Tuning a minibinder against a DUF1311 protein

The target was a DUF1311 domain-containing protein from Oxalobacteraceae, possibly just one domain of the full protein. The binding site was mostly helical, running from a leucine-rich stretch near the N-terminus across a more polar surface. The binder was a 93-residue miniprotein. All structures and binding outcomes here were computed, and none was measured in an experiment.

Target sequence: MTKLSLPHQLTCLISLLPMLTFAQSKDSCEAPGNTIDARACAQEKFSAKDQQLNAAYQAVLKQLDSYQDNGPATKKMLIASQRRWVEFRDADCAAQQRLYQGGSASAEIYLDCMTEHTEQRIKELNPTSWQAG

Starting binder: MTKEERKKYINEKFDKFYEETEKFFEEAKKILDESIAEKYASEFKEKLKTEKEKVLNYDDDFGVETGLKSFSKSFFFLIDYIKEKAKKEKEKQ

Folding the sequences together gives this model.
Amino acid sequence: MTKLSLPHQLTCLISLLPMLTFAQSKDSCEAPGNTIDARACAQEKFSAKDQQLNAAYQAVLKQLDSYQDNGPATKKMLIASQRRWVEFRDADCAAQQRLYQGGSASAEIYLDCMTEHTEQRIKELNPTSWQAG
Amino acid sequence: MTKEERKKYINEKFDKFYEETEKFFEEAKKILDESIAEKYASEFKEKLKTEKEKVLNYDDDFGVETGLKSFSKSFFFLIDYIKEKAKKEKEKQ
Repeated sequence: MTKLSLPHQLTCLISLLPMLTFAQSKDSCEAPGNTIDARACAQEKFSAKDQQLNAAYQAVLKQLDSYQDNGPATKKMLIASQRRWVEFRDADCAAQQRLYQGGSASAEIYLDCMTEHTEQRIKELNPTSWQAG
Repeated sequence: MTKEERKKYINEKFDKFYEETEKFFEEAKKILDESIAEKYASEFKEKLKTEKEKVLNYDDDFGVETGLKSFSKSFFFLIDYIKEKAKKEKEKQ
């Protein structure tokens, strides 16, 4: 099996390394000379936001650990709430995607919807909103 | 899950991701220069190390399950995307 020539490797494949950091942003994907296609860019944007969501969620759970009276019960309720929220997000975006079944942009529609919901949930999972007293 | 069961579960999941990274490296060497294939594998291993540390610090079973599911989808998407790009470039050559 012959190897890909070094110029092809440098031109096409090395440019993909930044995707591995989950550092892609809307601006990066829209920059001149960007070789990453729109679907891959949408996937990486959602992955980055989902990572931020997980961090925000965990930070609130740890904050609730500092509250002795109502913290434990609230933590259990937040875990249940987050499970239902994830189910809602996935279902809502699948329904939005359904309108475009068979279209070339249907995967991007799903991923953009997932990103928008996730951005909003990150804002809701902030320390002030989950502060006791 | 107990704290120890959760740690074992996470370790097992990441051991599988490391195995998949090694499979990717061996496949990539067939098409790519070894130094470039090694750079990809190194980047994947660093991503695995970082994500494993995050997940080990998660405070609940749902957070772990959700985090691993999300990471798995991104991980395999990236591997498949790189393979497809390499295959297409080989066909042009």

In the starting model, the binder's second helix lay against target L13, L17 and L20. Its third helix stretched from target V86, past D50 and A40, to L16, and the loop between those helices sat by target Y57, Q58 and K75. Each mutant was made from the best design so far, called the baseline, and compared with it.

The first mutant, Y58E, sharply reduced predicted binding. In the binder's loop, Y58 had rested against target Q58. The glutamate version could not be placed on the target with confidence, so its contacts were unknown. Trading a broad ring for a third consecutive acidic residue may have unsettled the loop.

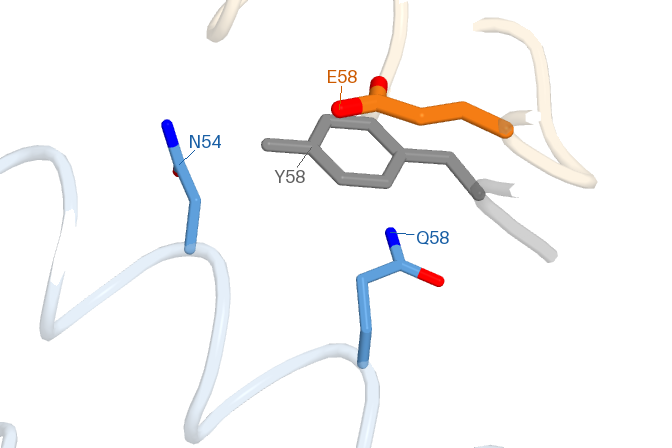
Y58E near target N54 and Q58, with the old side chain in gray, the new one in orange and target residues in blue. Each close-up shows one of several predicted models, with close polar atoms joined by dashes; only those that persist from model to model count as bonds in the text.

F62Y, on the third helix, also reduced predicted binding by a wide margin. Both rings lay against target Q82, R83 and V86, while the distant hydrogen bond from binder Y81 to target D37 disappeared. The added hydroxyl may have been awkward to accommodate, but the local contacts did not explain so large a drop.

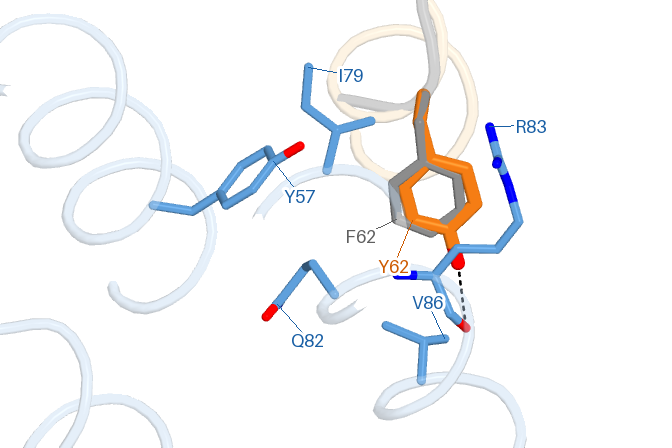
F62Y beside target Q82, R83 and V86.

With E34N and F77H together, predicted binding was greatly reduced. Binder E34 had only grazed target K3, and asparagine found no lasting partner. On the third helix, F77 had covered target A40 and Q43, whereas the smaller, more polar histidine just brushed R39 and Q43. The binder shifted, and its I31 and L32 lost contacts near the target's N-terminus. Poorer nonpolar coverage was a plausible cause, though neither change was tested alone.

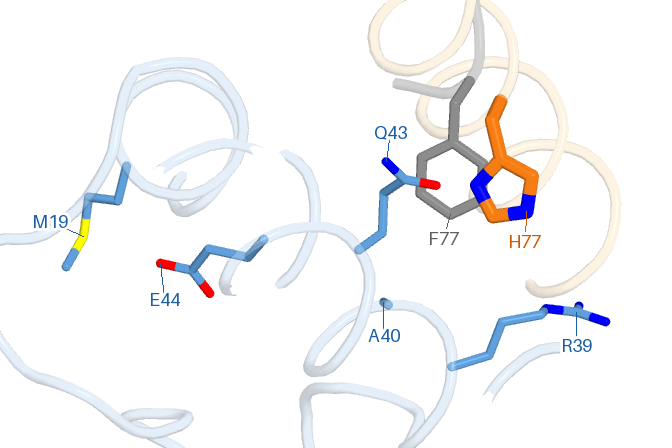
F77H with target R39, A40 and Q43.

Predicted binding was reduced by Y81F. This third-helix tyrosine had touched target L16, D37 and A40 and hydrogen-bonded to D37. Phenylalanine kept L16 and A40 and reached M19, but had no hydroxyl to offer the aspartate. New contacts from binder F71 and L78 to target F22 did not compensate, suggesting that tyrosine's polar tip was useful here.

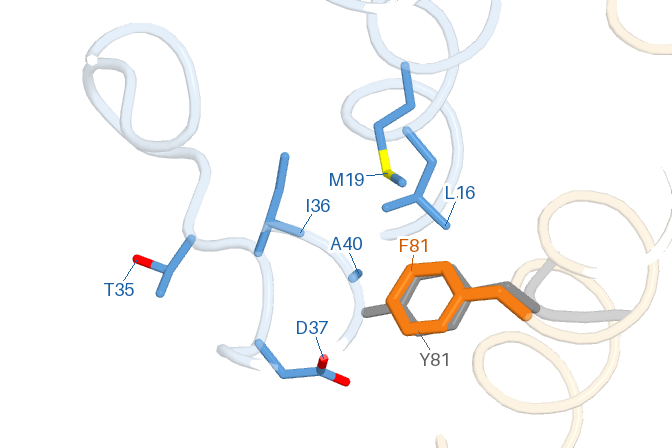
Y81F among target L16, M19, D37 and A40.

Pairing D33N with F77L left predicted binding much reduced. In the loop after the binder's first helix, D33 had made a backbone hydrogen bond to target Q9, and asparagine held no steady contact. Leucine at 77 kept target Q43 but lost A40. The binder again moved and loosened near the target's N-terminus. Both mutants lacking F77 had fared badly, hinting that its ring mattered, but each carried a second change.

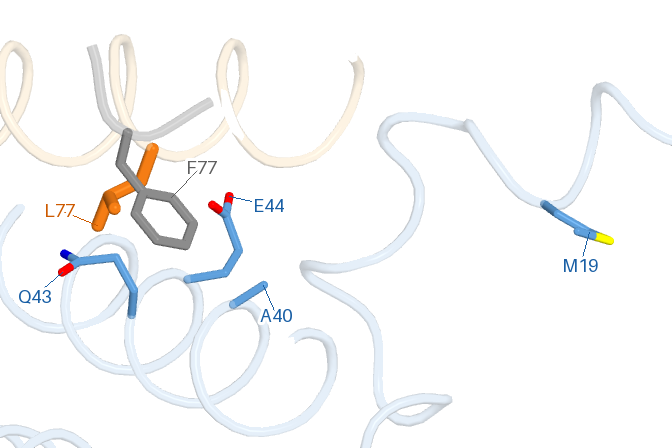
F77L near target A40 and Q43.

D59E improved predicted binding. The loop aspartate had formed a backbone hydrogen bond with target Q58 and a salt bridge with K75, despite the like charge of D65 nearby. Glutamate preserved that arrangement and also leaned against target L61 and K62, so its extra methylene probably added packing without sacrificing the charge pair. Elsewhere, binder I82 gained target L16 and binder I36 lost target I14. This mutant became the baseline.

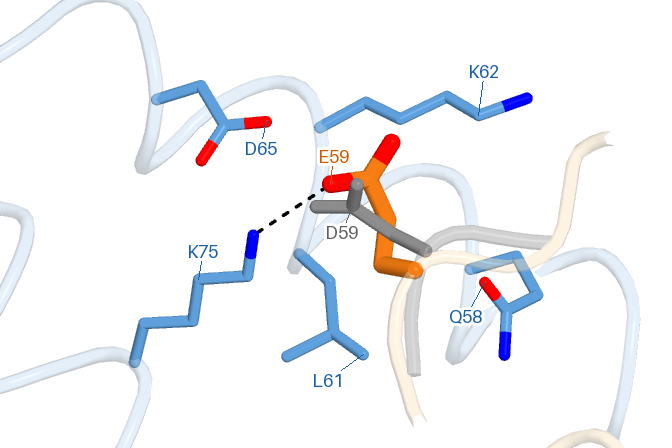
D59E with target Q58, L61, K62, D65 and K75.

A large reduction in predicted binding followed S70R. The small third-helix serine had hydrogen-bonded to target D50. Arginine lay against D50 and Q51 without that bond, and binder E59 lost touch with target K62. A positive charge beside an aspartate sounds attractive, but this side chain was probably too bulky for the space.

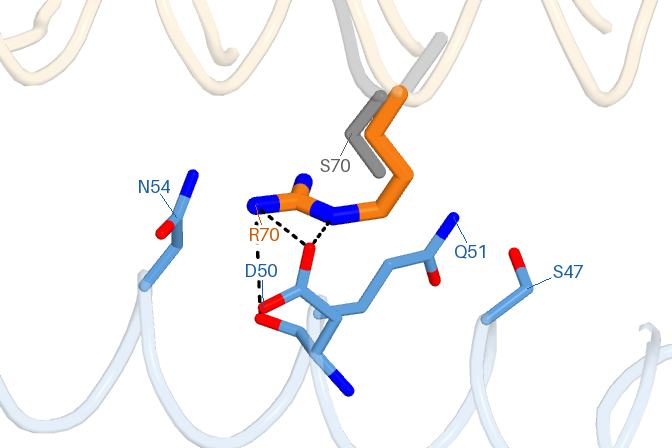
S70R beside target D50 and Q51.

The double mutant S70R and S74F likewise showed strongly reduced predicted binding. This time the arginine formed a salt bridge with target D50, but also approached the positive charge of target R89. One helical turn along, binder S74 had by now only faint contact with target S47 and Q51, and phenylalanine settled against F22 and S47. Since S70R had been very costly alone, the result said little about the phenylalanine.

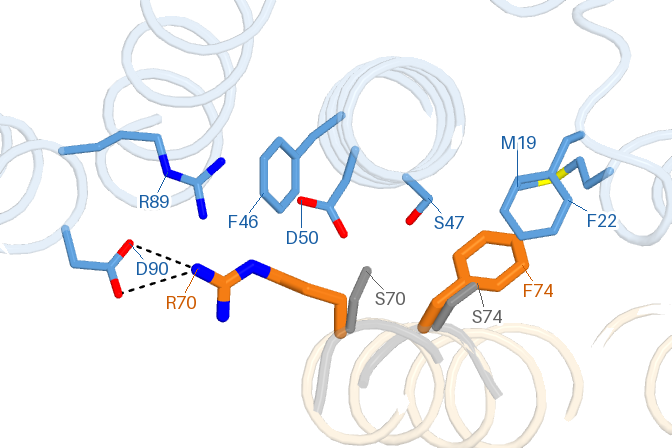
S70R and S74F with target F22, S47, D50 and R89.

K30E left predicted binding essentially unchanged. On the binder's first helix, the lysine had skimmed target K3, and glutamate merely skimmed T2 and K3, while binder I82 lost target L16. The position was probably too peripheral for a charge reversal to matter, and the baseline kept its lysine.

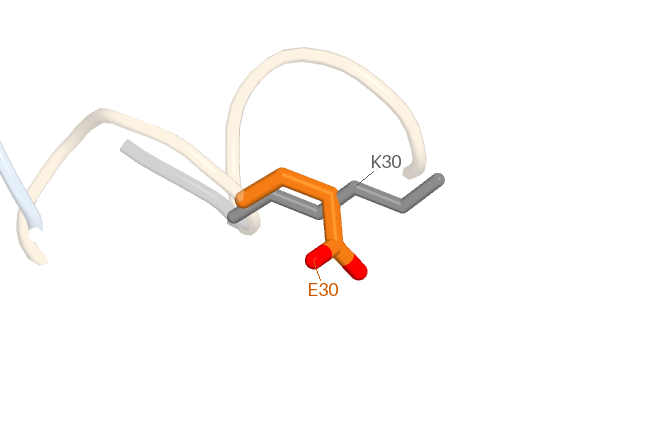
K30E, with no target residue close enough to be drawn.

Combining E34H with S70L reduced predicted binding severely. Histidine gave up the glutamate's slight contact with target K3. Leucine at 70 met target D50 and Q51 but could not replace the serine's hydrogen bond. E34H might have contributed, yet both a charged and a nonpolar replacement for S70 had now accompanied large losses, which pointed to a need for something small and polar.

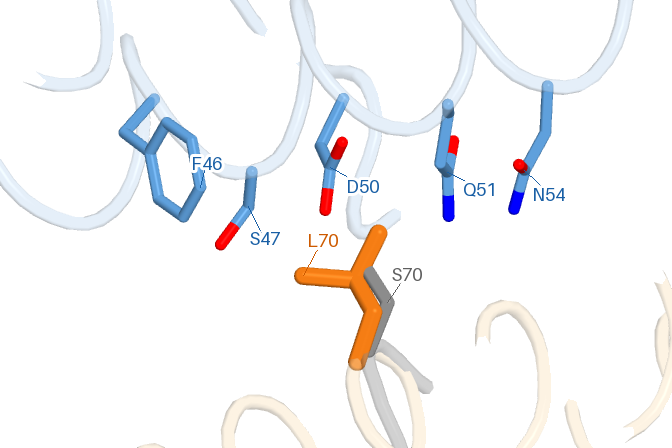
S70L beside target D50 and Q51.

For Y81W with K90H, predicted binding was reduced. In this baseline, binder Y81 touched target L16, I36 and A40. Tryptophan added M19 and D37 and hydrogen-bonded to the backbone of target I36. Histidine at 90 kept the lysine's contact with target L4 and bonded to the backbone of T2. Other binder contacts were reshuffled, with K29, D33 and I36 gaining, I82 losing target L16 and Q93 losing target S5. The richer local contacts did not explain the decline, and neither change could be singled out.

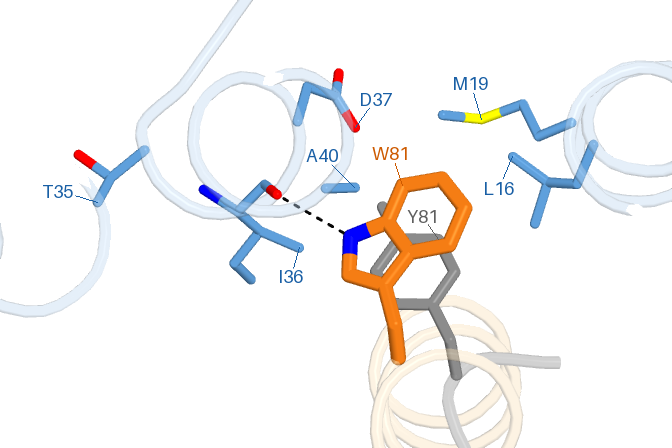
Y81W among target L16, M19, I36, D37 and A40.

D33P reduced predicted binding too. The aspartate had nestled against target Q9 and bonded to it through the backbone, while proline only grazed L13. Binder L32 and I36 also lost Q9, and binder I31 lost its backbone bond to target L4. Proline has no amide hydrogen and restricts the backbone, so it probably disturbed the whole loop.

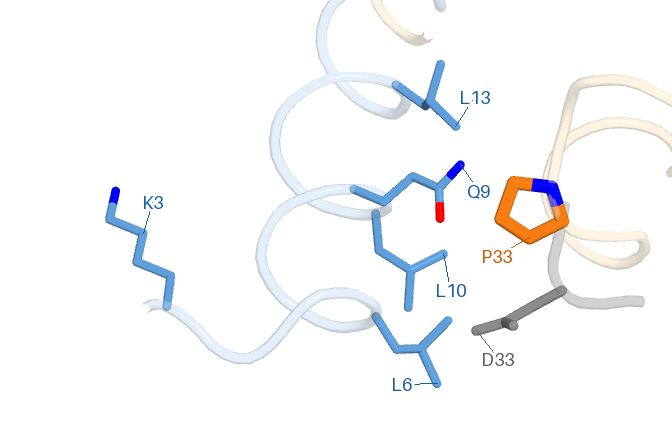
D33P near target Q9 and L13.

Two tryptophans, T50W and I82W, gave reduced predicted binding. Binder T50 had been at the fringe of target F22, and its replacement found no stable contact. At 82, the larger ring met target L17 instead of L16. Binder S74 gained a hydrogen bond to target S47, but binder residues 31 to 33 lost contacts with target L4 and Q9. The added bulk may have disturbed the fit, though which tryptophan mattered was unclear.

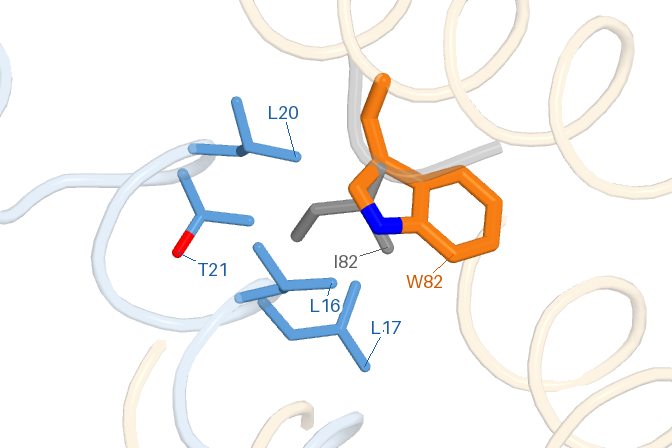
I82W with target L16 and L17.

Predicted binding was about unchanged with E34M and E43D, both on the second helix. Methionine lost the marginal contact with target K3, and the shorter aspartate still reached target L20. Binder S74 gained target F22 as binder I82 lost target L16. Neither glutamate appeared essential, and the baseline stayed as it was.

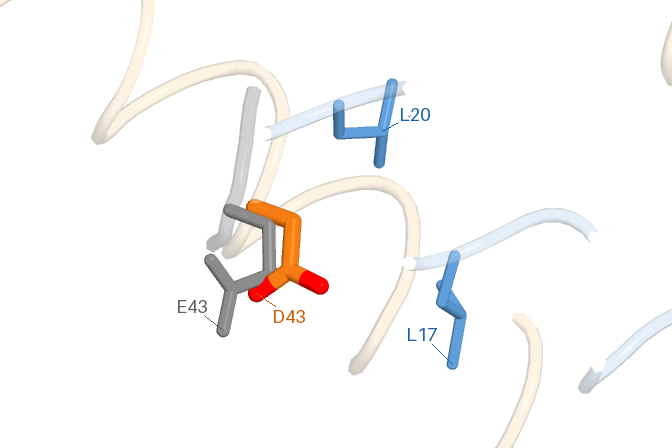
E43D near target L17 and L20.

On its own, S74F improved predicted binding. Where serine had hardly reached target S47 and Q51, phenylalanine lay against F22 and S47, and binder E43 also picked up target L17. The ring probably filled an underused space beside an aromatic partner. This suggested that the arginine had caused the earlier double mutant's loss. S74F joined D59E in the baseline.

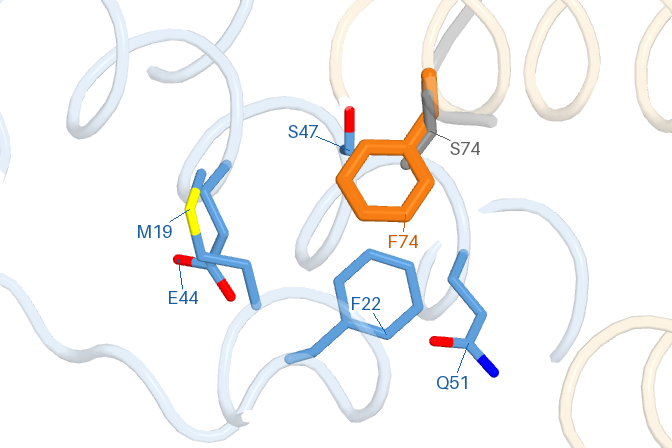
S74F with target F22, S47 and Q51.

D33P was then tried on this new baseline, and predicted binding was again reduced. The backbone bond to target Q9 vanished, with no steady contact in its place. Binder I31 lost its bond to target L4, and binder L32 and I36 lost Q9, although the latter gained target L10. The repeat supported the idea that this loop was poorly suited to proline.

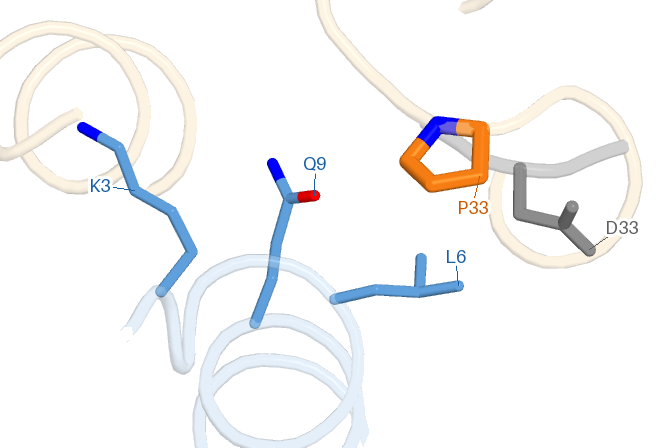
D33P near target L6 and Q9.

I36V together with T66N improved predicted binding. On the binder's second helix, isoleucine had touched target Q9 and I14, whereas the smaller valine met L10. On the third, threonine had only brushed target N54, and asparagine rested against V86. Binder K47 gained target L20, while binder E43 lost target L17, binder A86 lost target L13 and binder I31 lost its bond to target L4, which was evidently dispensable here. The helices may have seated better, but the credit could not be divided. Both changes were carried forward.

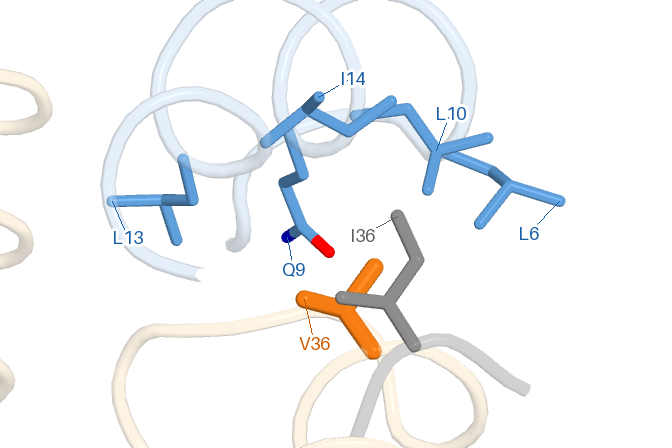
I36V among target Q9, L10 and I14.

With K30N, predicted binding was effectively unchanged. Neither residue held a steady contact with the target. The binder shifted and its F44 and K47 lost target L20, with little net effect. Position 30 again seemed tolerant, and the baseline was retained.

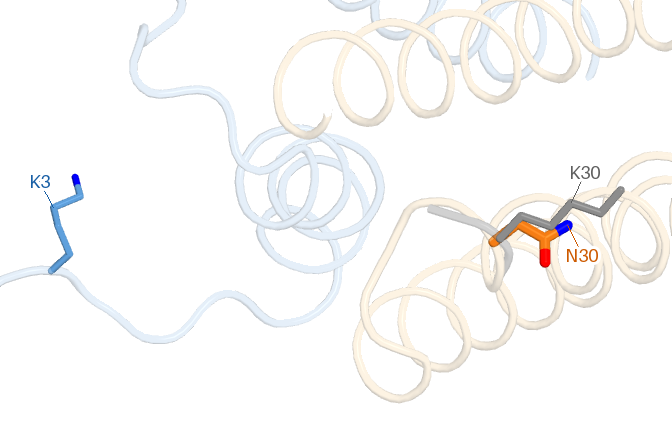
K30N near target K3.

The best design overall carried I36V, D59E, T66N and S74F. Its predicted binding was greatly improved over the start, and its interface was modelled with confidence.

Final binder: MTKEERKKYINEKFDKFYEETEKFFEEAKKILDESVAEKYASEFKEKLKTEKEKVLNYEDDFGVENGLKSFSKFFFFLIDYIKEKAKKEKEKQ

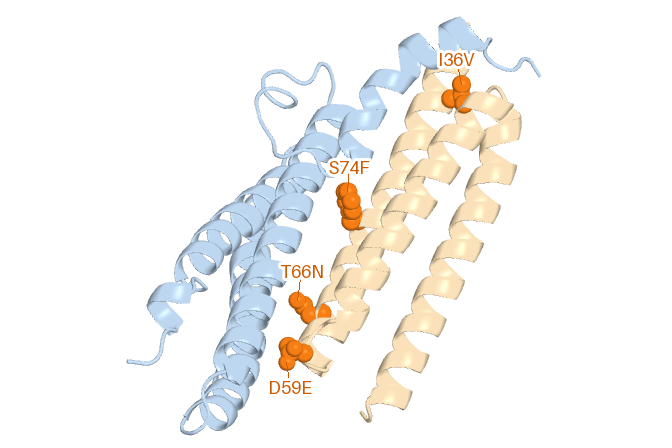
The final complex, with the target in pale blue, the binder in pale orange and the side chains that differ from the start as orange spheres.

The predictions favored a binder that covered the target's leucine-rich stretch and met its polar surface with well-sized partners. In the final model, binder L32, V36, Y40, F44, L78 and I82 supplied nonpolar surface for target L10, L13, L16, L17 and L20. Along the third helix, the preference was for phenylalanine at 62 by target V86, at 74 by target F22 and probably at 77 over target A40. Tyrosine suited binder position 81, combining a ring for target L16 with a hydroxyl for D37, and a small hydrogen-bonding serine suited 70, opposite target D50. In the loop, the models favored tyrosine at 58 and glutamate at 59, long enough to touch target L61 and K62 while pairing with K75. The untested binder D60 bonded to target Y57 and Q58, and V36 and N66 were supported only as a pair.

The predictions argued against glutamate at binder position 58, tyrosine at 62, bulk at 70, removing the hydroxyl at 81 and proline at 33. Positions 30, 34 and 43 offered no gain in the changes tried. Added size was favored at 59 and 74, where it reached new target surface while keeping the existing polar anchors.